A cysteine in a loop, just ahead of a proline and the start of a helix, marks the binding site on this UPF0033 domain-containing protein from Chloroflexota. The starting binder is a helical miniprotein of 92 residues. All the structures and changes in binding described here come from computation, not experiment.

Target sequence: MDRRQSDRTYQLIGCPDFLSHRKGIPMALKQLDVRGEICPYPMMKTVQALKKLSPADQGLEVITDHAPALETIPTQAARLGYQATIEETGSPEWRITLTRS

Starting binder: DKDEEKAIKLAERLFKPLEELKRKLYENRGNKEVMEKLAEEHKEKQRKHYEELNKLAKRGNRELALKLLRKLSEKIADLMDIIYDADDDDDD

Modelled complex:
Amino acid sequence: MDRRQSDRTYQLIGCPDFLSHRKGIPMALKQLDVRGEICPYPMMKTVQALKKLSPADQGLEVITDHAPALETIPTQAARLGYQATIEETGSPEWRITLTRS
Amino acid sequence: DKDEEKAIKLAERLFKPLEELKRKLYENRGNKEVMEKLAEEHKEKQRKHYEELNKLAKRGNRELALKLLRKLSEKIADLMDIIYDADDDDDD
Repeated sequence: MDRRQSDRTYQLIGCPDFLSHRKGIPMALKQLDVRGEICPYPMMKTVQALKKLSPADQGLEVITDHAPALETIPTQAARLGYQATIEETGSPEWRITLTRS
Repeated sequence: DKDEEKAIKLAERLFKPLEELKRKLYENRGNKEVMEKLAEEHKEKQRKHYEELNKLAKRGNRELALKLLRKLSEKIADLMDIIYDADDDDDD
């Protein structure tokens, strides 16, 4: 049982949930679930979604279970002016948060 | 060894159609509907080859398969730039 109260990784890494991420609430970040998709489809769907965002959208949250997407999605999102943060949410599952630079 | 040869053949089956798609997209610049249809047909036709290459990337010969997937993804991103650069300004 690891109940070390000095483990404050959440505070040190800057979790995107401070961006008002709330389940069930329409939010500034659109969500894109590409779990079950394999290269190149997670990246392709992400680029398409980013290109369709309105100025009111702050960005896109992408859920993937495909490890190569951790390289291809941030690379292509940066070309479109988006910064990426990656959070591991399972094994294998990641949340890639794309926000305007 | 057999997985390496298979990965190379799969990549060749994907690169050649991508070069053909690039040519067709360039020939149809300004016609977003045609360009998007060409890209969608490519995705459907090639899905099985991408699936096989991704399976090889999960197995013990993953370094080569991942490298090939990376190169393919870059080419596809370039193709998507062709589609979206050509049409967003004049959609009348």

The cysteine, C39, lies between I38 and P40. Beside it, target residues Y41, M43, M44 and V47 form a largely nonpolar surface, while H66, P68, E71, T72 and R79 make a more varied one. The binder's second helix runs past I38 and Y41, and its third reaches from P68 to K51. Each variant is built on the current lead, the best design up to that point, and compared with it.

## Variant 1: position 70

R to E at position 70, in the binder's third helix, ranks lower than the starting design. R70 packs against target E71 and forms a salt bridge with it. Glutamate would bring like charges together, a plausible cost, but the variant has no reliable pose in which to check this.

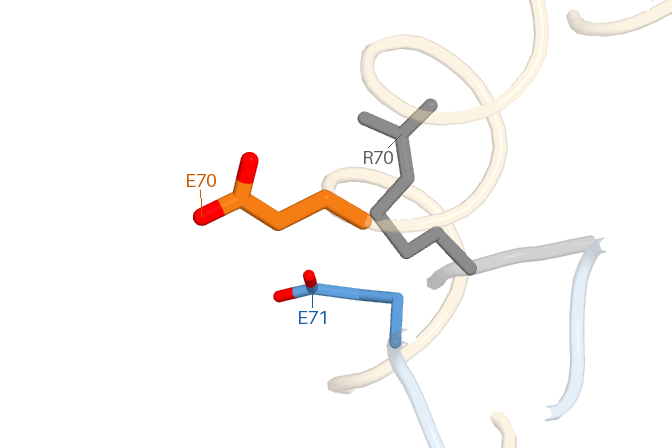
R to E at position 70 beside target E71, with the old side chain gray, the new one orange and the target's residues blue. The close-ups each come from a single predicted structure, whose polar contacts are dashed; the discussion ignores those that don't recur across predictions.

## Variant 2: position 70

R to G at position 70 is predicted to bind worse. Glycine offers no side chain to lay against target E71, and it tends to destabilize helices. Either effect could matter, though the model again cannot place the binder with confidence.

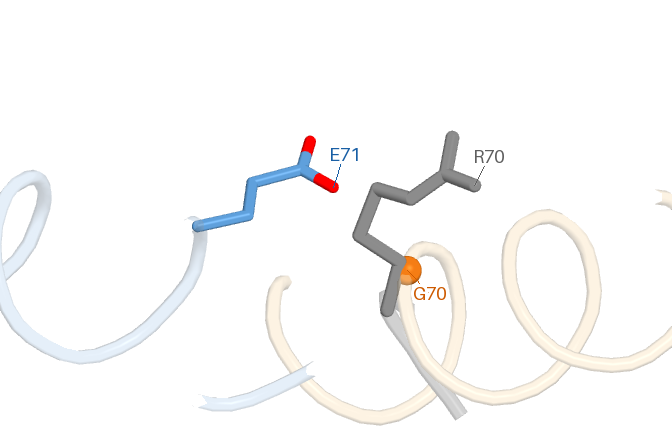
R to G at position 70 near target E71, with the variant laid onto the earlier design's pose.

## Variant 3: positions 47 and 69

R to K at position 47, with L to K at position 69, comes out behind in the prediction. In the current lead, R47 of the second helix pairs with target E37, and L69 of the third rests on target C39. Lysine shortens the first side chain's reach and puts a charge in place of the second's nonpolar contact. The pose is uncertain, and neither mutation can be singled out.

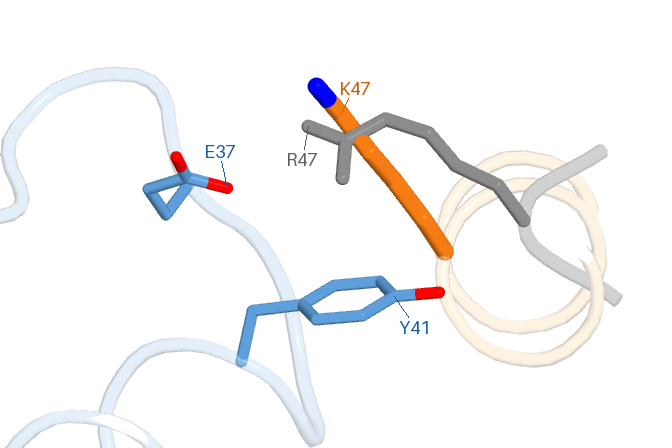
R to K at position 47 near target E37 and Y41, with the variant laid onto the earlier design's pose.

## Variant 4: position 43

K to L at position 43, in the second helix, is predicted to bind far better. Both residues pack against target Y41 and M44 and share a backbone hydrogen bond with Y41. With the partners unchanged, the likely explanation is chemical: leucine covers an aromatic ring and a methionine without bringing a charge along. This variant becomes the current lead.

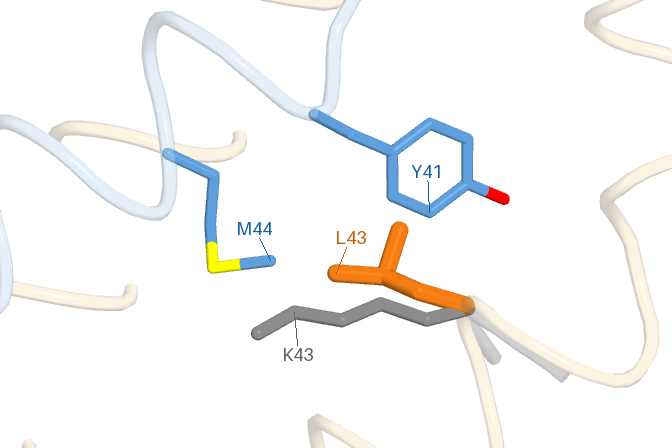
K to L at position 43 against target Y41 and M44.

## Variant 5: position 47

R to K at position 47, now alone, is strongly disfavored by the calculation. R47 bridges to target E37 and lies against Y41, whereas lysine holds no steady contact. The binder also loses the L43 hydrogen bond to Y41 and the contacts of E36 and Y84 with target K52. Positive charge alone evidently cannot replace arginine's broad, flat tip in this arrangement.

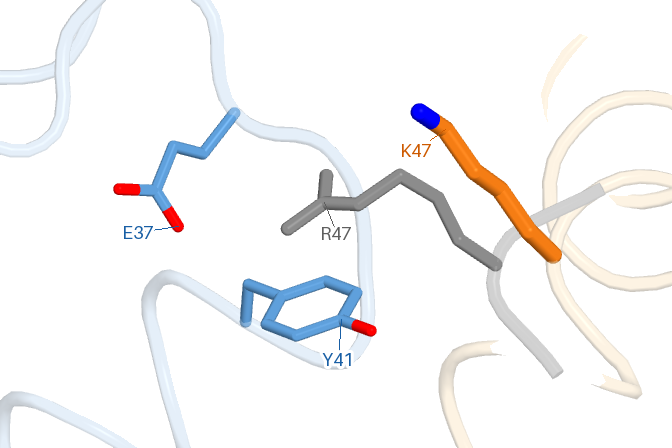
R to K at position 47 beside target E37 and Y41.

## Variant 6: positions 47, 76 and 84

Together, R to S at position 47, I to M at position 76 and Y to E at position 84 are expected to hurt. Binder S47 and E84 make no lasting contacts, and M76 keeps target M43 and M44 but lets go of P40. New packing appears elsewhere, including binder L43 on P40, while salt bridges to target K51 and K52 disappear. The cost cannot be divided among the three mutations.

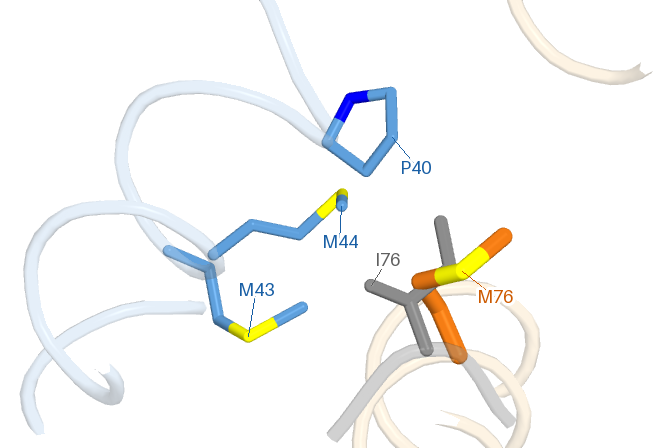
I to M at position 76 with target P40, M43 and M44.

## Variant 7: position 84

Y to E at position 84 by itself ranks far lower. Near the end of the third helix, Y84 hydrogen bonds to target Q48 and packs along Q48, K51 and K52. Glutamate might seem a natural partner for the lysines, yet it only grazes K51, and the binder's salt bridges to E37 and K52 are lost. The ring's broad surface appears more useful here than an opposite charge.

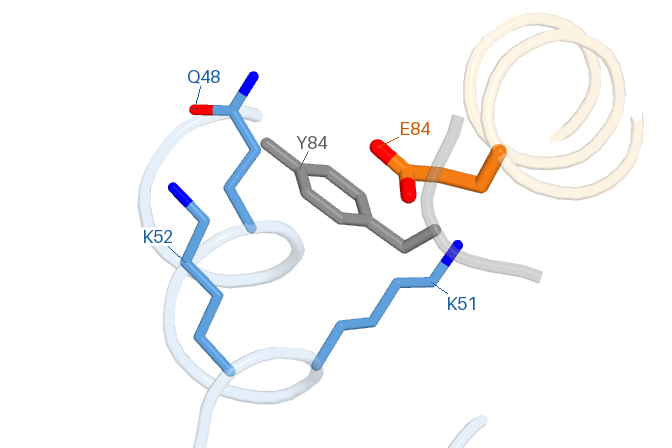
Y to E at position 84 near target Q48, K51 and K52.

## Variant 8: position 36

E to Y at position 36, in the second helix, falls far behind in the prediction. E36 forms a salt bridge with target K52, but tyrosine finds no steady partner, and binder Y84 also slips off K52. The acid may help hold this edge of the interface in place.

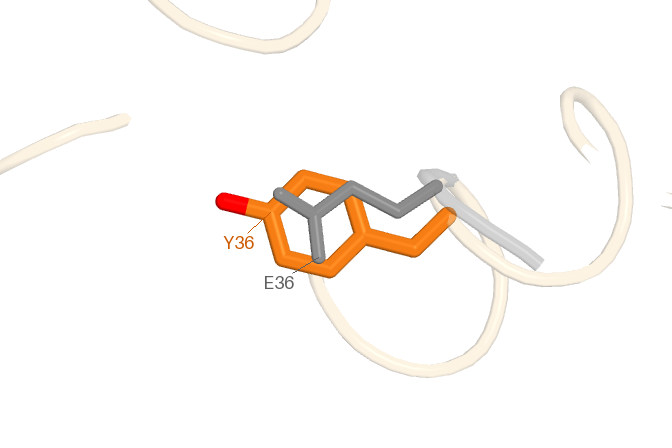
E to Y at position 36, with the old binder laid onto the new pose and no target residue close enough to draw.

## Variant 9: position 47

R to E at position 47 is predicted to bind much worse. As with lysine, the contacts with target E37 and Y41 vanish, along with the L43 hydrogen bond and the contacts with target K52. Since keeping and reversing the charge give similar results, losing arginine's contacts in this lead probably matters more than repulsion from E37.

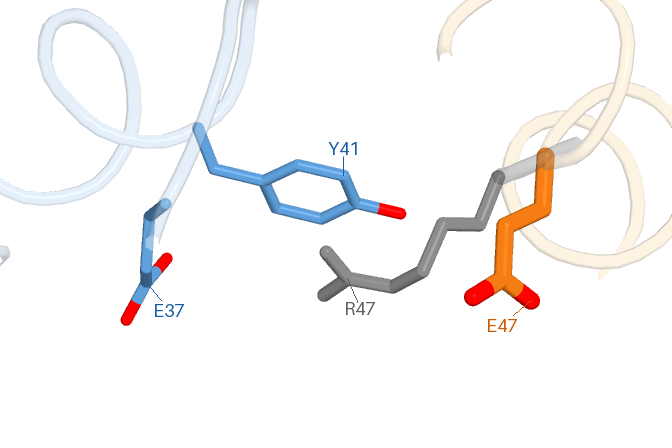
R to E at position 47 beside target E37 and Y41.

## Variant 10: position 81

D to Q at position 81, in the third helix, is disfavored by the calculation. D81 forms salt bridges with target K51 and R79, while glutamine keeps only a hydrogen bond to R79. Binder Y84 also loses its bond to Q48 and its packing on K52. Glutamine seems to give up the charge attraction without offering much in exchange.

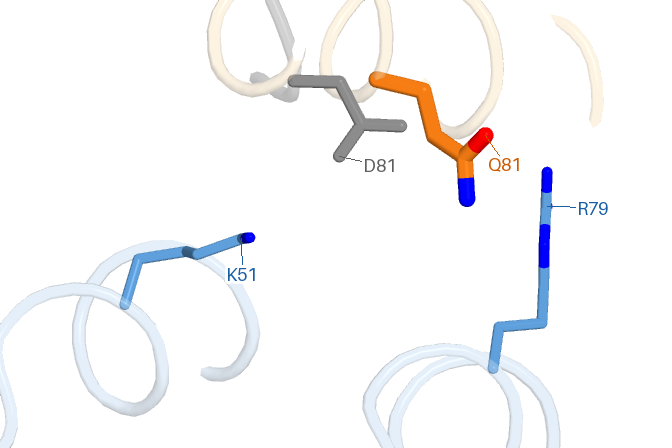
D to Q at position 81 with target K51 and R79.

## Variant 11: position 47

R to F at position 47 ranks below the current lead. The ring stays on target Y41 and adds I38, but cannot pair with E37, and the L43 hydrogen bond and the contacts with target K52 drop away again. Its packing may explain why the setback is smaller than for lysine or glutamate alone.

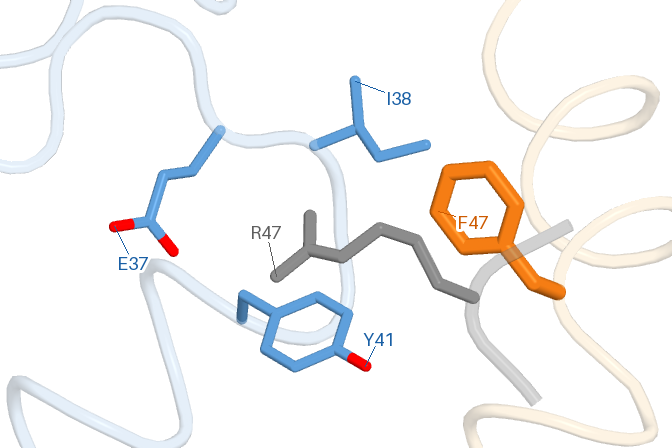
R to F at position 47 among target E37, I38 and Y41.

## Variant 12: position 43

L to N at position 43 is expected to hurt binding. Asparagine keeps the packing on target Y41 and M44 and the backbone hydrogen bond. Leucine has now outranked both a charged and a neutral polar residue with the same partners, suggesting that this patch prefers a nonpolar side chain.

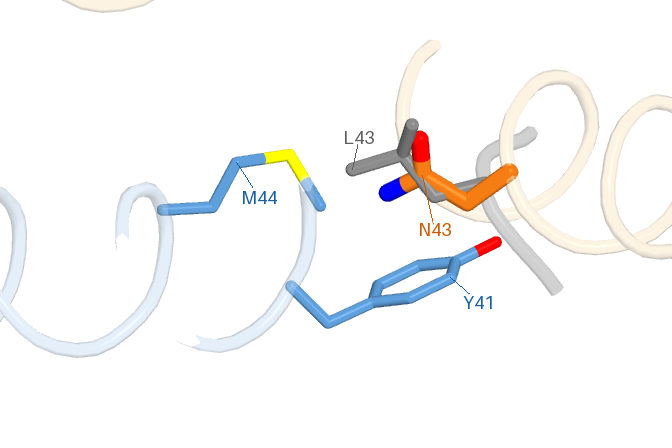
L to N at position 43 against target Y41 and M44.

## Variant 13: positions 36 and 70

E to D at position 36 and R to M at position 70 jointly come out behind in the prediction. The shorter D36 no longer reaches target K52. M70 trades the salt bridge with target E71 for packing on E71 and T75, and binder D85 loses its pairing with K51. The lost charge pairs may outweigh the new packing, but methionine's own effect remains unknown.

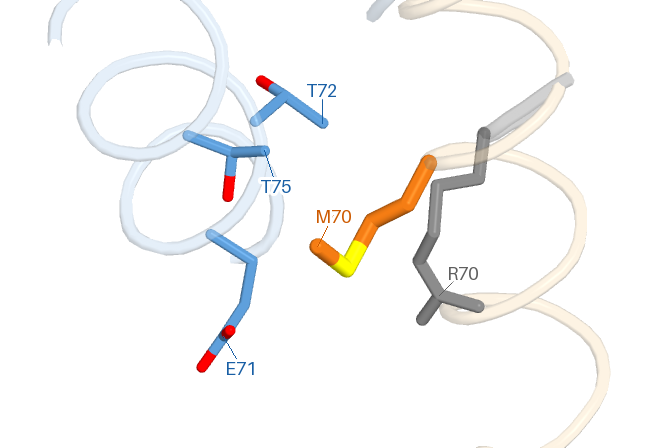
R to M at position 70 near target E71, T72 and T75.

## Variant 14: positions 76 and 81

I to V at position 76, with D to F at position 81, is favored by the calculation. The smaller V76 still touches target P40, M43 and M44. F81 gives up the salt bridges to target K51 and R79 and packs against R79 and L80 instead, while binder M80 and Y84 shed some contacts.

An arginine's long side chain offers a ring a surface to lie on, which may compensate for the lost charge pairs, although valine could also contribute. Both mutations enter the current lead.

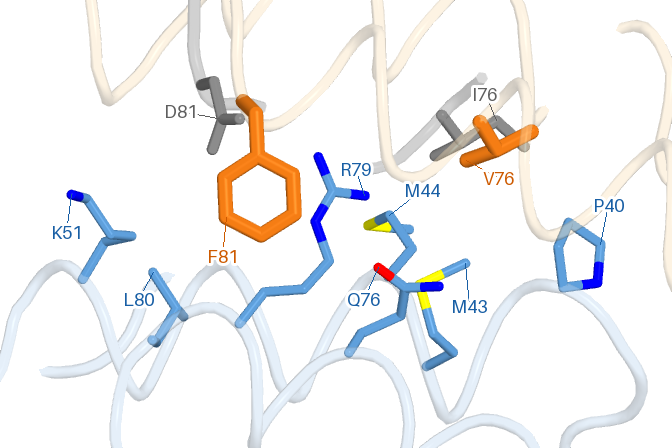
I to V at position 76 and D to F at position 81, with target P40, M43, M44, K51, Q76, R79 and L80.

## Variant 15: positions 17 and 81

Combining P to A at position 17 with F to E at position 81 is predicted to weaken binding. Position 17, in the first helix, makes no steady target contact either way. E81 restores a salt bridge with target R79 but leaves L80, and the second helix loses several contacts with target Y41. This fits a preference for the ring at 81, though an indirect effect of A17 cannot be excluded.

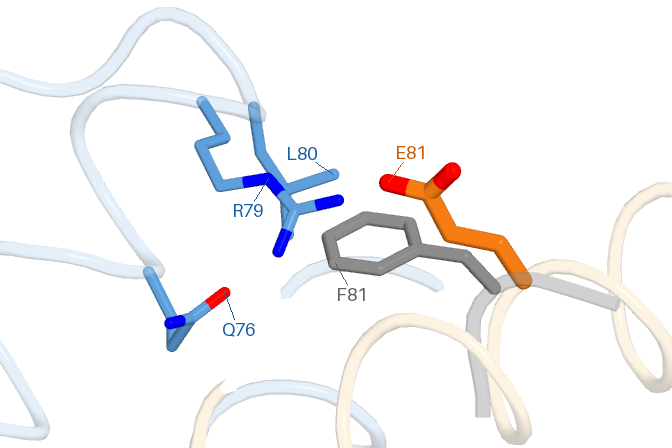
F to E at position 81 near target Q76, R79 and L80.

## Variant 16: positions 47, 70 and 73

R to E at position 47, R to I at position 70 and S to E at position 73 together come out ahead in the prediction. In the third helix, S73 only brushes the target, whereas E73 packs against C39, P40, M43 and T72 and hydrogen bonds to H66 and T72. I70 replaces the salt bridge to target E71 with packing across P68, E71 and T72.

E47 makes no steady contact, so arginine's links to target E37 and Y41 are lost, as is its unfavorable closeness to target K45. Binder L43 and Y50 gain packing on P40 and C39 as contacts with Y41 thin out.

The same mutation at 47 was strongly disfavored alone in an earlier lead. A closer fit around the cysteine loop may make the arginine dispensable, but no single mutation can take the credit. All three are carried forward.

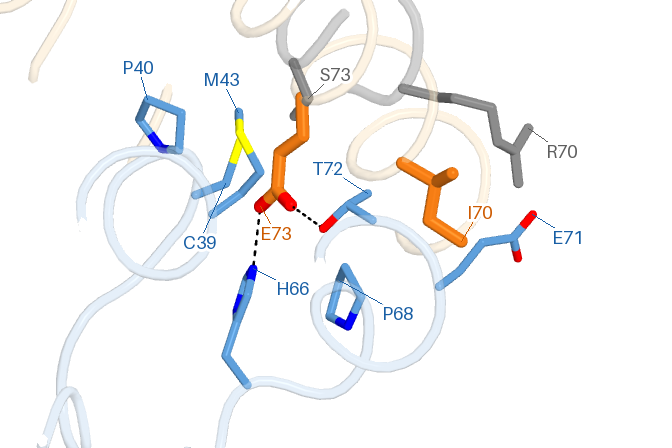
S to E at position 73 and R to I at position 70, with target C39, P40, M43, H66, P68, E71 and T72.

## Variant 17: position 69

L to I at position 69 is expected to help. Both side chains pack against target C39 and P68, so the contacts do not explain the gain. Isoleucine branches closer to the backbone and may fit this space more snugly. It joins the current lead.

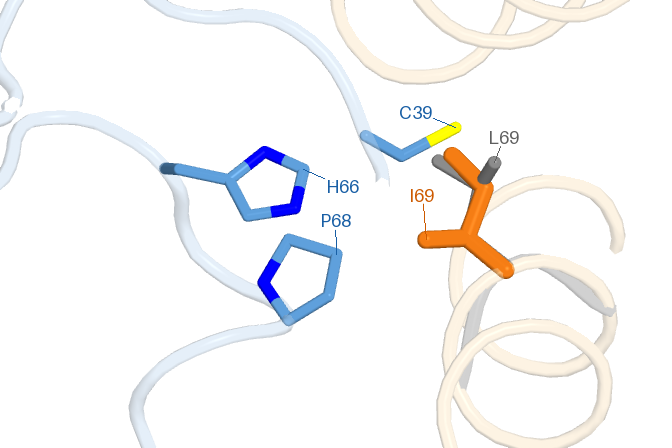
L to I at position 69 near target C39, H66 and P68.

## Variant 18: position 51

E to R at position 51, in the second helix, leaves the prediction essentially level. Either side chain rests on target I38, presumably through its carbon stem, so the charge at the tip seems unimportant. Elsewhere, binder E74 is no longer close to the like-charged E71, but V76 loses target M44. The current lead keeps E51.

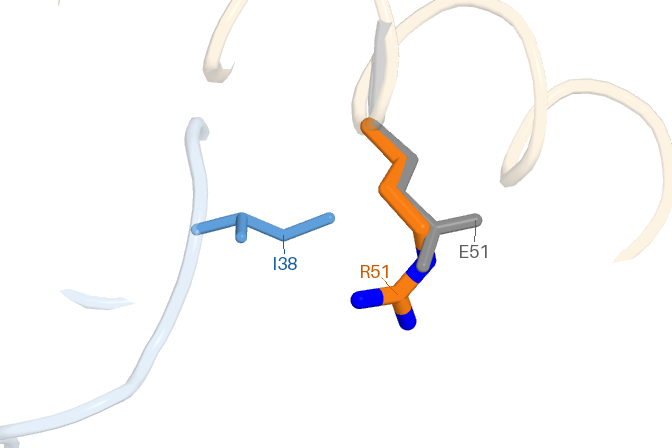
E to R at position 51 beside target I38.

## Variant 19: positions 32 and 66

K to P at position 32, with L to M at position 66, ranks lower. In the third helix, M66 keeps leucine's contact with target P68 and adds A67, and binder N54 regains a hydrogen bond to target H66. These gains do not account for the result. Position 32 has no steady target contact, but proline could disturb the second helix, a possibility this pair cannot isolate.

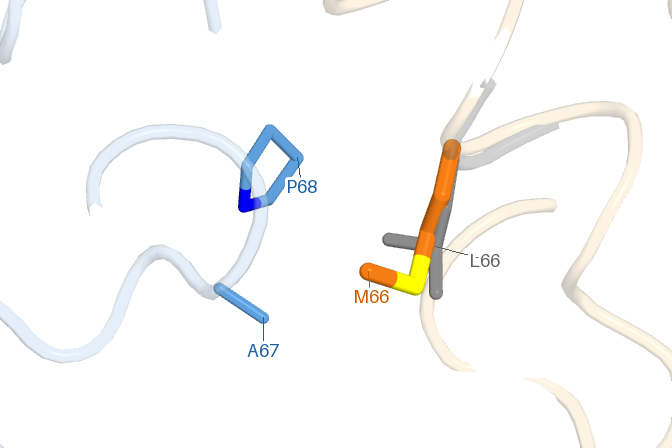
L to M at position 66 with target A67 and P68.

## What this target wants

The best design is variant 17, which is predicted to bind far better than the start and has a confidently modelled interface. It carries L43, E47, I69, I70, E73, V76 and F81 in place of the original residues.

Final binder: DKDEEKAIKLAERLFKPLEELKRKLYENRGNKEVMEKLAEEHLEKQEKHYEELNKLAKRGNRELALKLIIKLEEKVADLMFIIYDADDDDDD

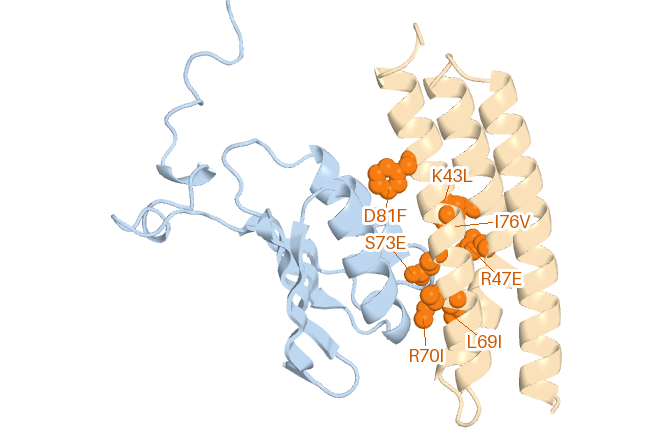
The final complex, with the target pale blue, the binder pale orange and side chains that differ from the start as orange spheres.

The predictions favor nonpolar cover over the target's cysteine loop and the helix that follows. The clearest single choices are leucine at binder position 43, against P40, Y41 and M44, and isoleucine at 69, against C39 and P68. Binder Y50, V76 and M80 extend this cover, and position 84 prefers tyrosine to an acid beside target K51.

Other choices are favored only as parts of combinations: isoleucine at 70 across target P68 to T72, glutamate at 73 bonding to H66 and T72, and phenylalanine at 81 on R79 and L80. Binder D78 keeps a salt bridge with R79, while position 51 accepts either glutamate or arginine.

The calculations argue against lysine or asparagine at 43, glycine or glutamate at 70, and glutamine at 81. They also discourage giving up the salt bridges of E36, R47 or R70 in isolation. The two arginines are replaced with a predicted gain only when new packing and hydrogen bonds form around the target's cysteine.